# Shaping a minibinder for a DUF192 protein

The target was a DUF192 domain-containing protein from Terrihabitans.

Target sequence: MTVAAQAAGFSPLTIETKSGAHAFQVEVAADDTTRATGLMYRRTLDADKGMLFDFGRTQPVAMWMQNTYVALDMVFILPDGTVHRVEDHTTPLSTRSIESGVDVRYVLELPAGTADRIGIVRGSKVKHAIIGK

Starting binder: QLKEKTYTFIMKGYRIRVFAVAPPGVSDELIEKLAKEAAKKVAEKAAKTKTIMVATILLELGEDEPVSLEIIAWPLTEEDQ

Predicted starting complex, target first:
């Protein structure tokens, strides 16, 4: 019997960088299951937690945050799980829009500083059950 | 206990889904009005940039905790018709 032993609303994600494989637990926000609850006004995000957006198709994406409390790194991900762009150091309570620059399928939000800490760059690989499907 | 509401709008060639979290003292009517106003703003920004847009907006209504709106806007496709 296969049982996914997850915290409520979280599933495992791995990022492969030059420094190795790094494990996270993410909530998933998808087109038909957007129950990424209003928890974005949480004041903190644990170092091993994140939010994975799946837009259901590949096109340019913009992330806009107004009056939010959590500083984030944003990772723009191609359909095959390859990282195209990392935007580090989003400022809480900023009105700035952050654009992918190219067509992407996913965005991964992580605590600010994560990308620098583990070496996420263009070409890094993100693995999750929904990526590549 | 907080209120959680979900709305879907079609505006400016976009499908906009809004997830609202509000304190219990905010009426359902006001939550929907705020969600619709935010959806319009997001649809306008998304249309100008021709992007899928994800927005997180906090709206402070006096002394209570804010209304939180998480919004995803997708351009309409043939599947949306």
């Amino acid at each position: 019997m296969t049982v996914a032993a997850q915290a409520a609303g979280f599933s495992p994600l791995t990022i492969e960088t030059k420094s190795g494989a790094h494990a996270f637990q993410v909530e998933v926000a998808a087109d038909d299951t957007t129950r990424a609850t209003g928890l974005m006004y949480r004041r903190t995000l644990d170092a091993d937690k994140g939010m994975l957006f799946d837009f259901g198709r590949t096109q340019p994406v913009a992330m806009w945050m107004q009056n939010t409390y959590v500083a984030l790194d944003m990772v723009f991900i191609l359909p095959d799980g390859t990282v195209h762009r990392v935007e580090d150091h989003t400022t809480p309570l900023s009105t700035r829009s952050i654009e992918s620059g190219v067509d992407v399928r996913y965005v991964l939000e992580l605590p600010a500083g994560t990308a620098d800490r583990i070496g996420i760059v263009r070409g890094s690989k993100v693995k999750h059950a929904i990526i590549g499907k | 206990q907080l209120k959680e509401k979900t709305y879907t709008f079609i505006m400016k060639g976009y499908r906009i889904r809004v997830f609202a979290v509000a304190p219990p003292g905010v009426s359902d009517e006001l939550i929907e009005k705020l969600a619709k106003e935010a959806a319009k703003k997001v649809a306008e920004k998304a249309a100008k940039t021709k992007t899928i847009m994800v927005a997180t907006i906090l709206l402070e209504l006096g002394e209570d905790e804010p209304v939180s709106l998480e919004i995803i806007a997708w351009p309409l496709t043939e599947e949306d018709q």

All structures and binding effects described here came from computer predictions, not laboratory measurements.

## Design 1

The binder swaps p.Arg17Thr + p.Lys45Arg + p.Thr56Asn were predicted to strengthen binding, making this the working design. Thr17 formed a hydrogen bond to the backbone of target Asp32, a residue arginine had only grazed. In the binder's helix, Arg45 kept lysine's packing against target Trp64 and added a hydrogen bond to the Thr95 backbone. On the third strand, Asn56 preserved the backbone pairing with target Trp64 and Gln66 while trading contact with Thr68 for Met40 and Met65. Any of these swaps could have contributed.

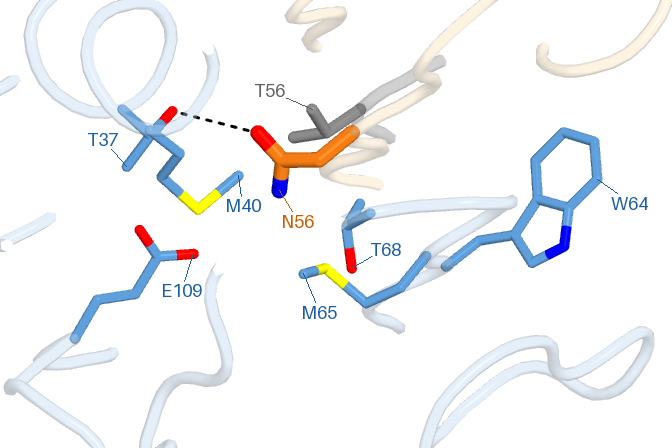
The p.Thr56Asn swap, with the old side chain in gray, the new one in orange and target residues, including Met40, Met65 and Thr68, in blue. Here and below, any dashes link polar atoms that lie close in one sampled model; the description keeps to bonds found in a majority of the models.

## Design 2

With p.Arg15Ser + p.Glu65Ser, the modelled interaction got weaker than in the working design. Arg15, on the binder's second strand, had formed a salt bridge with target Asp32, and loop residue Glu65 had rested against target Tyr41. Neither short serine found a steady partner, and the binder shifted position.

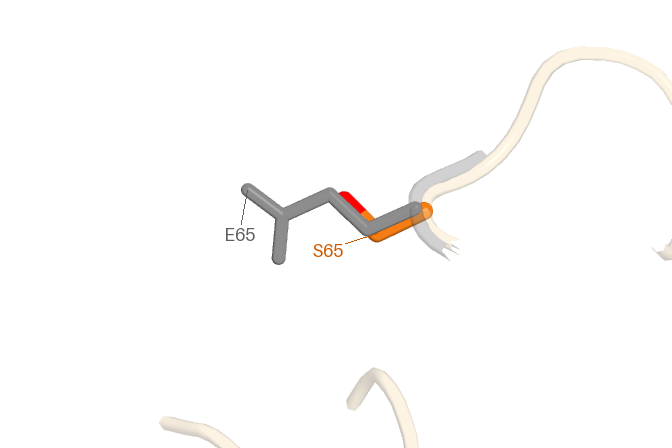
The p.Glu65Ser swap, with the old binder laid onto the new pose and no target residue near enough to draw.

## Design 3

Combining p.Arg45Phe + p.Thr49Arg + p.Asn56Ile gave a large predicted loss. The replaced residues had touched target Trp64 and Thr95, Glu99, and Met40 and Met65, respectively. The new binder could not be placed reliably, so the cause remained unclear.

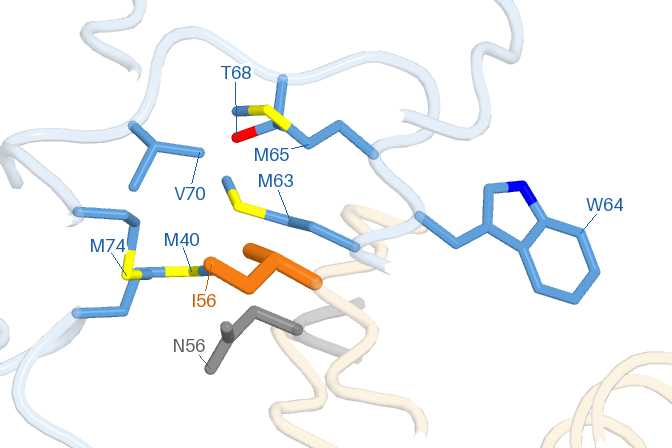
The p.Asn56Ile swap beside target Met40, Met63, Trp64 and Met65.

## Design 4

The helix swaps p.Val42Thr + p.Arg45Gly were predicted to be deleterious. Both old side chains had leaned on target Trp64, and neither replacement held a steady contact. Reduced cover for that broad aromatic ring was a plausible cause, though glycine also gave up the hydrogen bond to target Thr95 and may have loosened the helix.

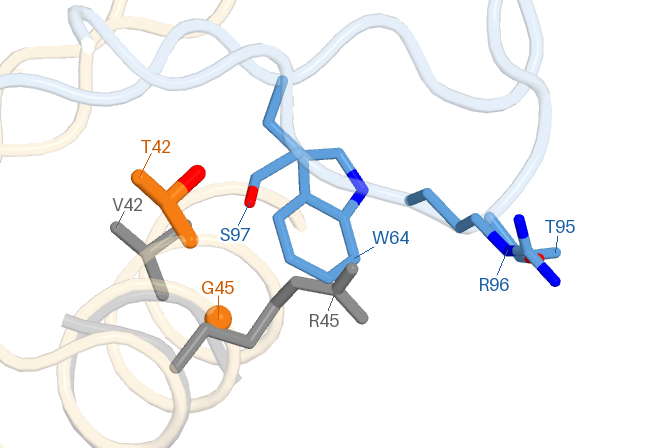
The swaps p.Val42Thr + p.Arg45Gly near target Trp64 and Thr95.

## Design 5

Together, p.Lys41Gln + p.Arg45Asp + p.Thr77Ile were predicted to weaken binding greatly. The binder's Lys41 and Arg45 had both lain against target Trp64, while loop residue Thr77 had skimmed target Arg57. No trustworthy arrangement emerged. Long, positively charged side chains suit aromatic rings, so removing both may have been costly.

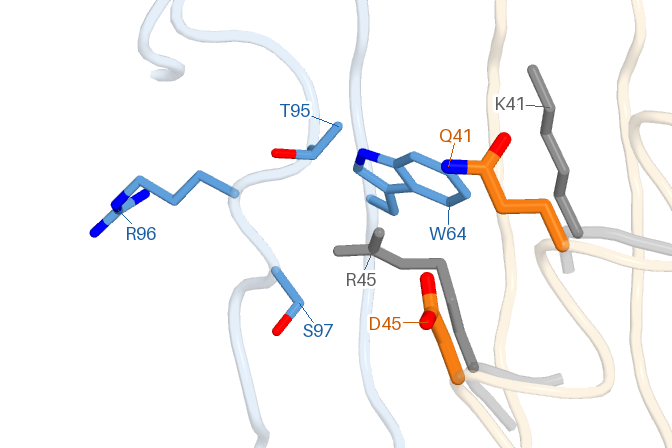
The swaps p.Lys41Gln + p.Arg45Asp with target Trp64, Thr95 and Ser97.

## Design 6

For p.Arg15Gln + p.Thr51Ile + p.Glu70Tyr, the result was a predicted loss. Tyrosine removed a negative charge from the fourth strand near target Glu109, but glutamine could not replace the salt bridge to target Asp32. Loop residue Thr51 had also fitted against target Pro60, Val61 and Ala62. The new placement was too uncertain to reveal what replaced those contacts.

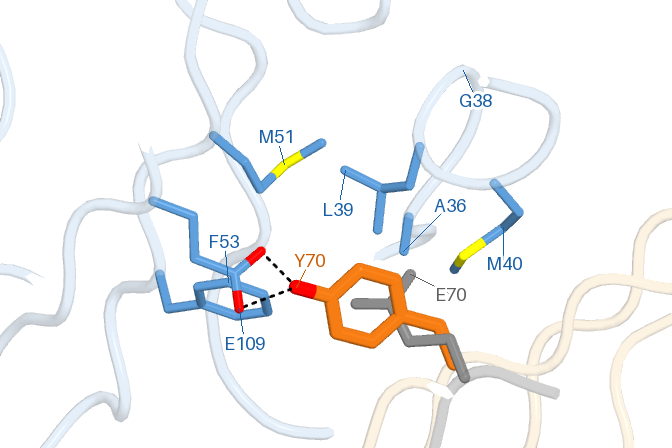
The p.Glu70Tyr swap near target Leu39, Met40 and Glu109.

## Design 7

The pair p.Arg45Tyr + p.Thr49Val was predicted to weaken binding. Tyr45 made hydrogen bonds to target Ser97 and Glu99 in place of arginine's contacts with Trp64 and Thr95. Val49 scarcely reached target Glu99, and binder Lys41 lost its hold on target Trp64. The new polar contacts apparently did not repay the lost packing.

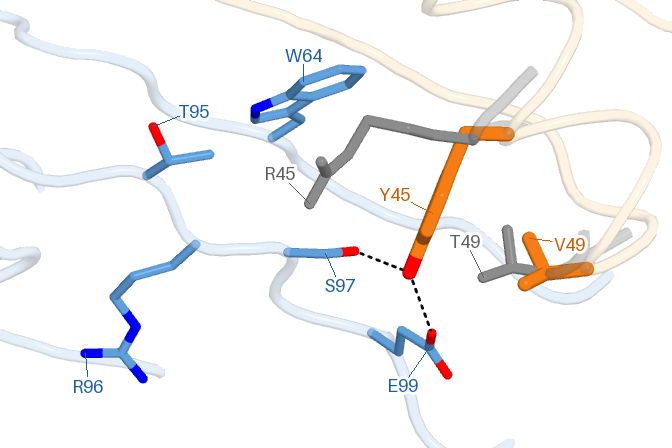
The swaps p.Arg45Tyr + p.Thr49Val beside target Trp64, Ser97 and Glu99.

## Design 8

After p.Thr51Gly + p.Val54Phe + p.Glu65Phe, the modelled interaction got weaker. On the third strand, Phe54 kept valine's backbone pairing and reached target Val61, Met74 and Val107, but left Met63. Gly51 retained little of threonine's packing, and Phe65 lost target Tyr41. These loop changes made the larger side chain at position 54 hard to judge.

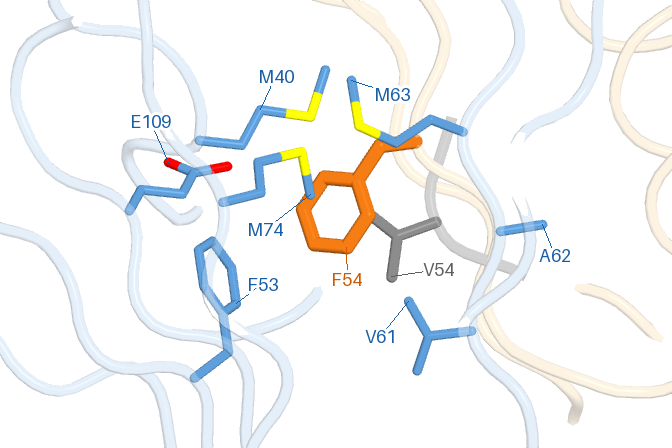
The p.Val54Phe swap among target Phe53, Val61, Met63 and Met74.

## Design 9

The third-strand swaps p.Ile57Phe + p.Leu58Pro were predicted to be beneficial and joined the working design. Like isoleucine, Phe57 lay against target Trp64 and Gln66, perhaps offering them a broader surface. Pro58 touched target Gln66, Asn67 and Tyr69 but gave up leucine's backbone hydrogen bonds. The binder also shifted, bringing its Phe19 and Val21 onto target Met40. Aromatic packing, proline's rigidity or the new seating could have explained the gain.

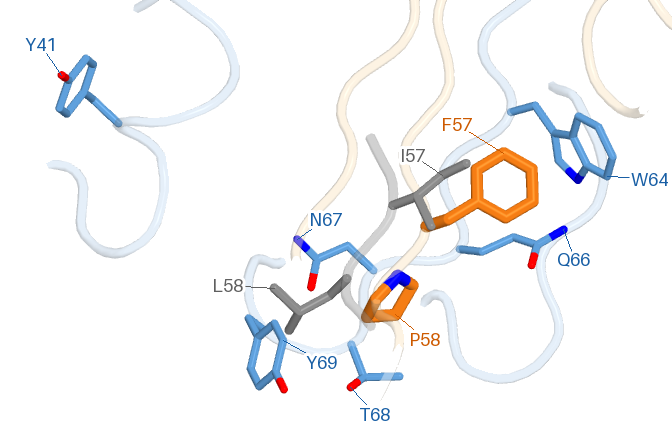
The swaps p.Ile57Phe + p.Leu58Pro with target Trp64, Gln66, Asn67 and Tyr69.

## Design 10

Introducing p.Lys41Glu + p.Val54Leu + p.Ile72Asp brought a large predicted loss, with no dependable placement of the binder. Lys41 had touched target Trp64, Val54 had met target Leu39, Phe55 and Met63, and fourth-strand Ile72 had rested on target Arg35. Acids may have suited these packing sites poorly, and leucine's own effect could not be separated.

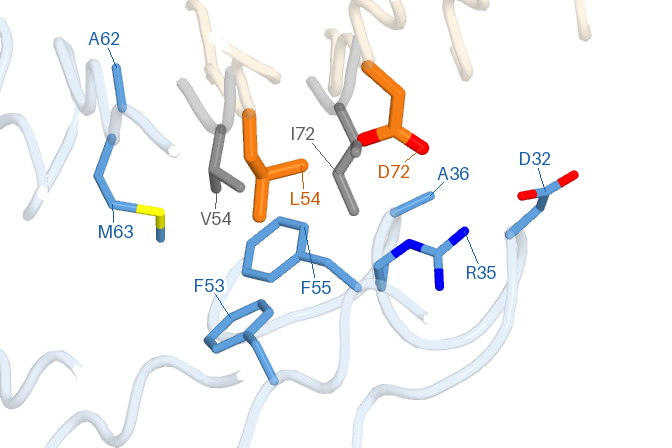
The swaps p.Val54Leu + p.Ile72Asp near target Arg35, Phe55 and Met63.

## Design 11

With p.Glu4Val + p.Ile52Phe, the modelled interaction got much weaker. First-strand Glu4 had hydrogen-bonded to target Tyr41, which valine's side chain could not do. Third-strand Ile52 had nestled against target Phe55 and Gln59 while its backbone paired with Pro60 and Ala62. A bulky ring might have disturbed that pairing, but the predicted complex was too uncertain to tell.

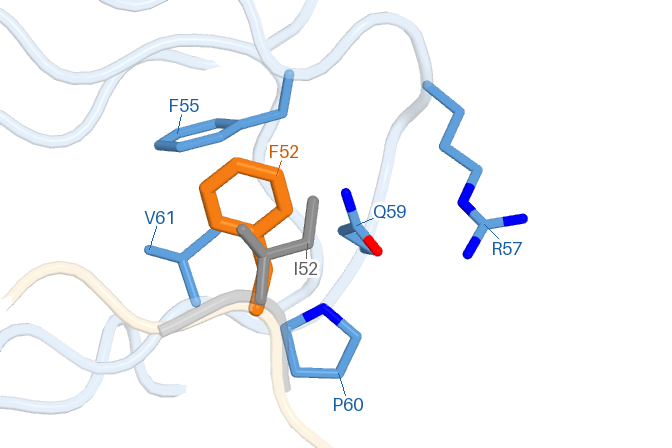
The p.Ile52Phe swap beside target Phe55, Gln59 and Pro60.

## Design 12

The combination p.Ala55Gln + p.Trp74Leu was predicted to be deleterious. Gln55 touched target Trp64 as alanine had. On the fourth strand, Leu74 kept target Phe55 and reached Arg57, but lost tryptophan's hydrogen bond to Asp32 and packing on Arg35. Binder Val42, Thr49 and Thr51 also lost contacts, so the cause may have extended beyond position 74.

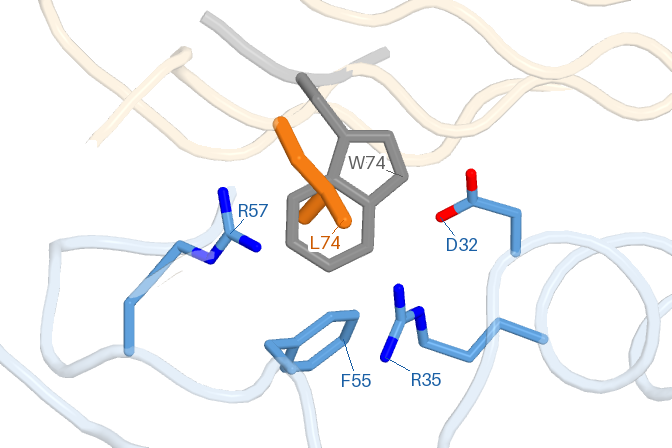
The p.Trp74Leu swap with target Asp32, Arg35, Phe55 and Arg57.

## Design 13

The swaps p.Thr6Val + p.Met11Glu + p.Glu70Gly produced a predicted gain and were carried forward. First-strand positions 6 and 11 had no steady target contact before or after, and Gly70 only brushed target Ala36 and Met40, where glutamate had packed against Leu39 and Met40. These contacts did not explain the gain. Removing the side chain may have let the sheet settle differently, since binder Val54 now reached target Met65.

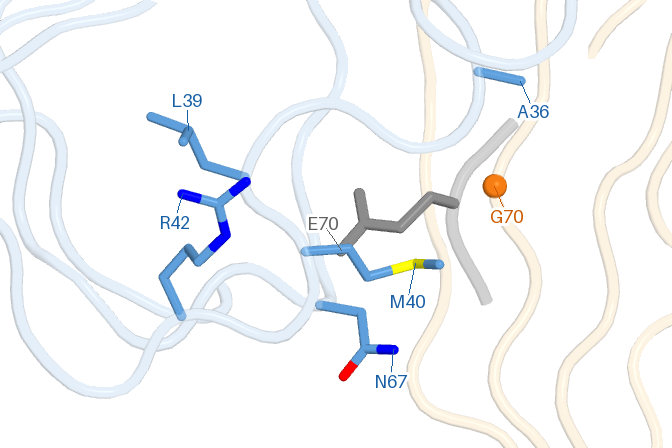
The p.Glu70Gly swap near target Ala36, Leu39 and Met40.

## Design 14

Together, p.Phe19Met + p.Val54Leu + p.Trp74Ala were predicted to strengthen binding, and all entered the working design. Leu54 kept the backbone pairing and contacts with target Met63 and Met65, while exchanging target Phe55 for Arg35 and Phe53. Second-strand Met19 made only glancing contacts where phenylalanine had rested on target Thr33, and Ala74 surrendered nearly all of tryptophan's. Removing the bulky rings may have helped the sheet fit. Leu54 had also appeared in design 10, suggesting that its companions mattered.

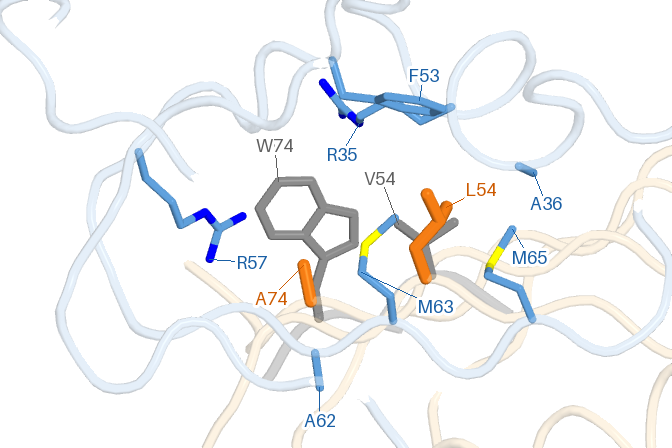
The swaps p.Val54Leu + p.Trp74Ala among target Arg35, Phe53, Arg57, Met63 and Met65.

## Design 15

Adding p.Arg45Tyr + p.Ile71Val + p.Ala74Lys was predicted to weaken binding. Tyr45 again bonded to target Ser97 and Glu99, this time keeping Trp64. Val71, like isoleucine, only grazed target Ala36. Lys74 gained a salt bridge with target Asp32 but sat near Arg35 and Arg57, whose repulsion may have offset it. Binder Leu54 also lost target Met65.

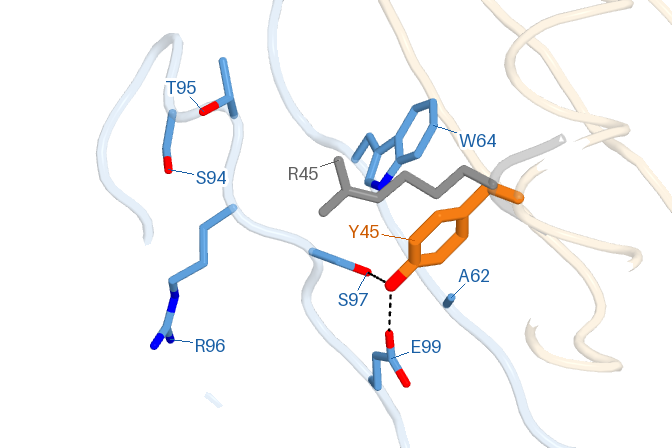
The p.Arg45Tyr swap beside target Trp64, Ser97 and Glu99.

## Design 16

The set p.Arg45Phe + p.Ile52Ser + p.Pro58Gly was predicted to be strongly deleterious. Phe45 still met target Trp64, although binder Lys41 no longer did. Ser52 kept the backbone pairing and hydrogen-bonded to target Gln59, but lost Arg57. Gly58 replaced proline's packing with a backbone bond to target Gln66. These hydrogen bonds seemed a poor trade for nonpolar bulk and stiffness at the strand's ends.

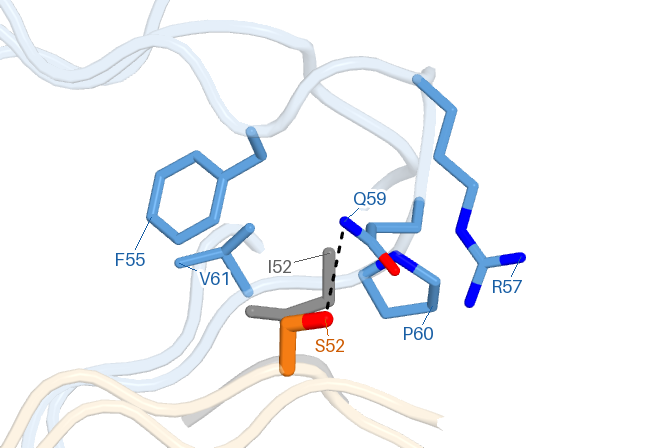
The p.Ile52Ser swap with target Phe55, Arg57 and Gln59.

## Design 17

With p.Lys50Tyr + p.Leu54Val + p.Leu69Phe came a large predicted loss. Where lysine had made little contact, loop residue Tyr50 engaged target Pro60, Val61, Ala62 and Glu99. Fourth-strand position 69 still only skimmed target Met40. The binder shifted, and Val54 touched just target Trp64, without its backbone pairing. Valine had supported that pairing earlier, so the accompanying swaps or the changed surroundings probably contributed.

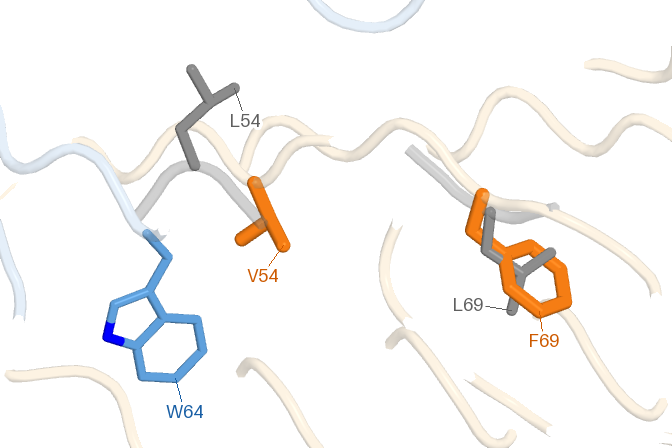
The swaps p.Leu54Val + p.Leu69Phe with target Trp64, the old binder laid onto the new pose.

## What the predictions favored

Design 14 was the best overall, combining the swaps from designs 1, 9, 13 and 14. It showed a large predicted gain over the start and a confidently modelled interface.

Final binder: QLKEKVYTFIEKGYRITVMAVAPPGVSDELIEKLAKEAAKKVAERAAKTKTIMLANFPLELGEDEPVSLGIIAAPLTEEDQ

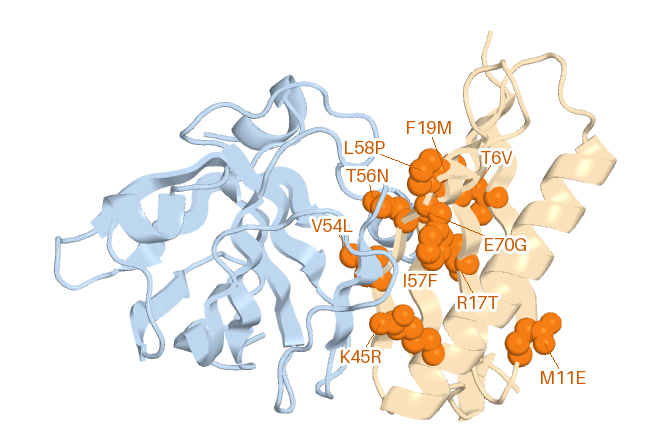
The whole final complex, with the target in pale blue, the binder in pale orange and side chains that differ from the start as orange spheres.

The predictions favored a binder strand paired with the target's backbone from Pro60 to Gln66, through binder positions 52, 54 and 56. The preferred side chains were aliphatic at Ile52 and Leu54, facing target phenylalanines and methionines, polar at Asn56, aromatic at Phe57 and rigid at Pro58.

Around that strand, they favored long, positive Lys41 and Arg45 against target Trp64, Arg15 and Thr17 as polar partners for target Asp32, Thr51 beside target Pro60, and nonpolar Ile72 against target Arg35 and Phe55. Small residues sufficed at binder positions 70 and 74.

The predictions discouraged replacing binder Arg15, Arg45 or Ile52, putting acids at 41 or 72, placing lysine at 74 beside the target's arginines, and gaining side-chain contacts at the expense of strand pairing. Because every design changed several residues, each of these preferences remained an inference from combinations.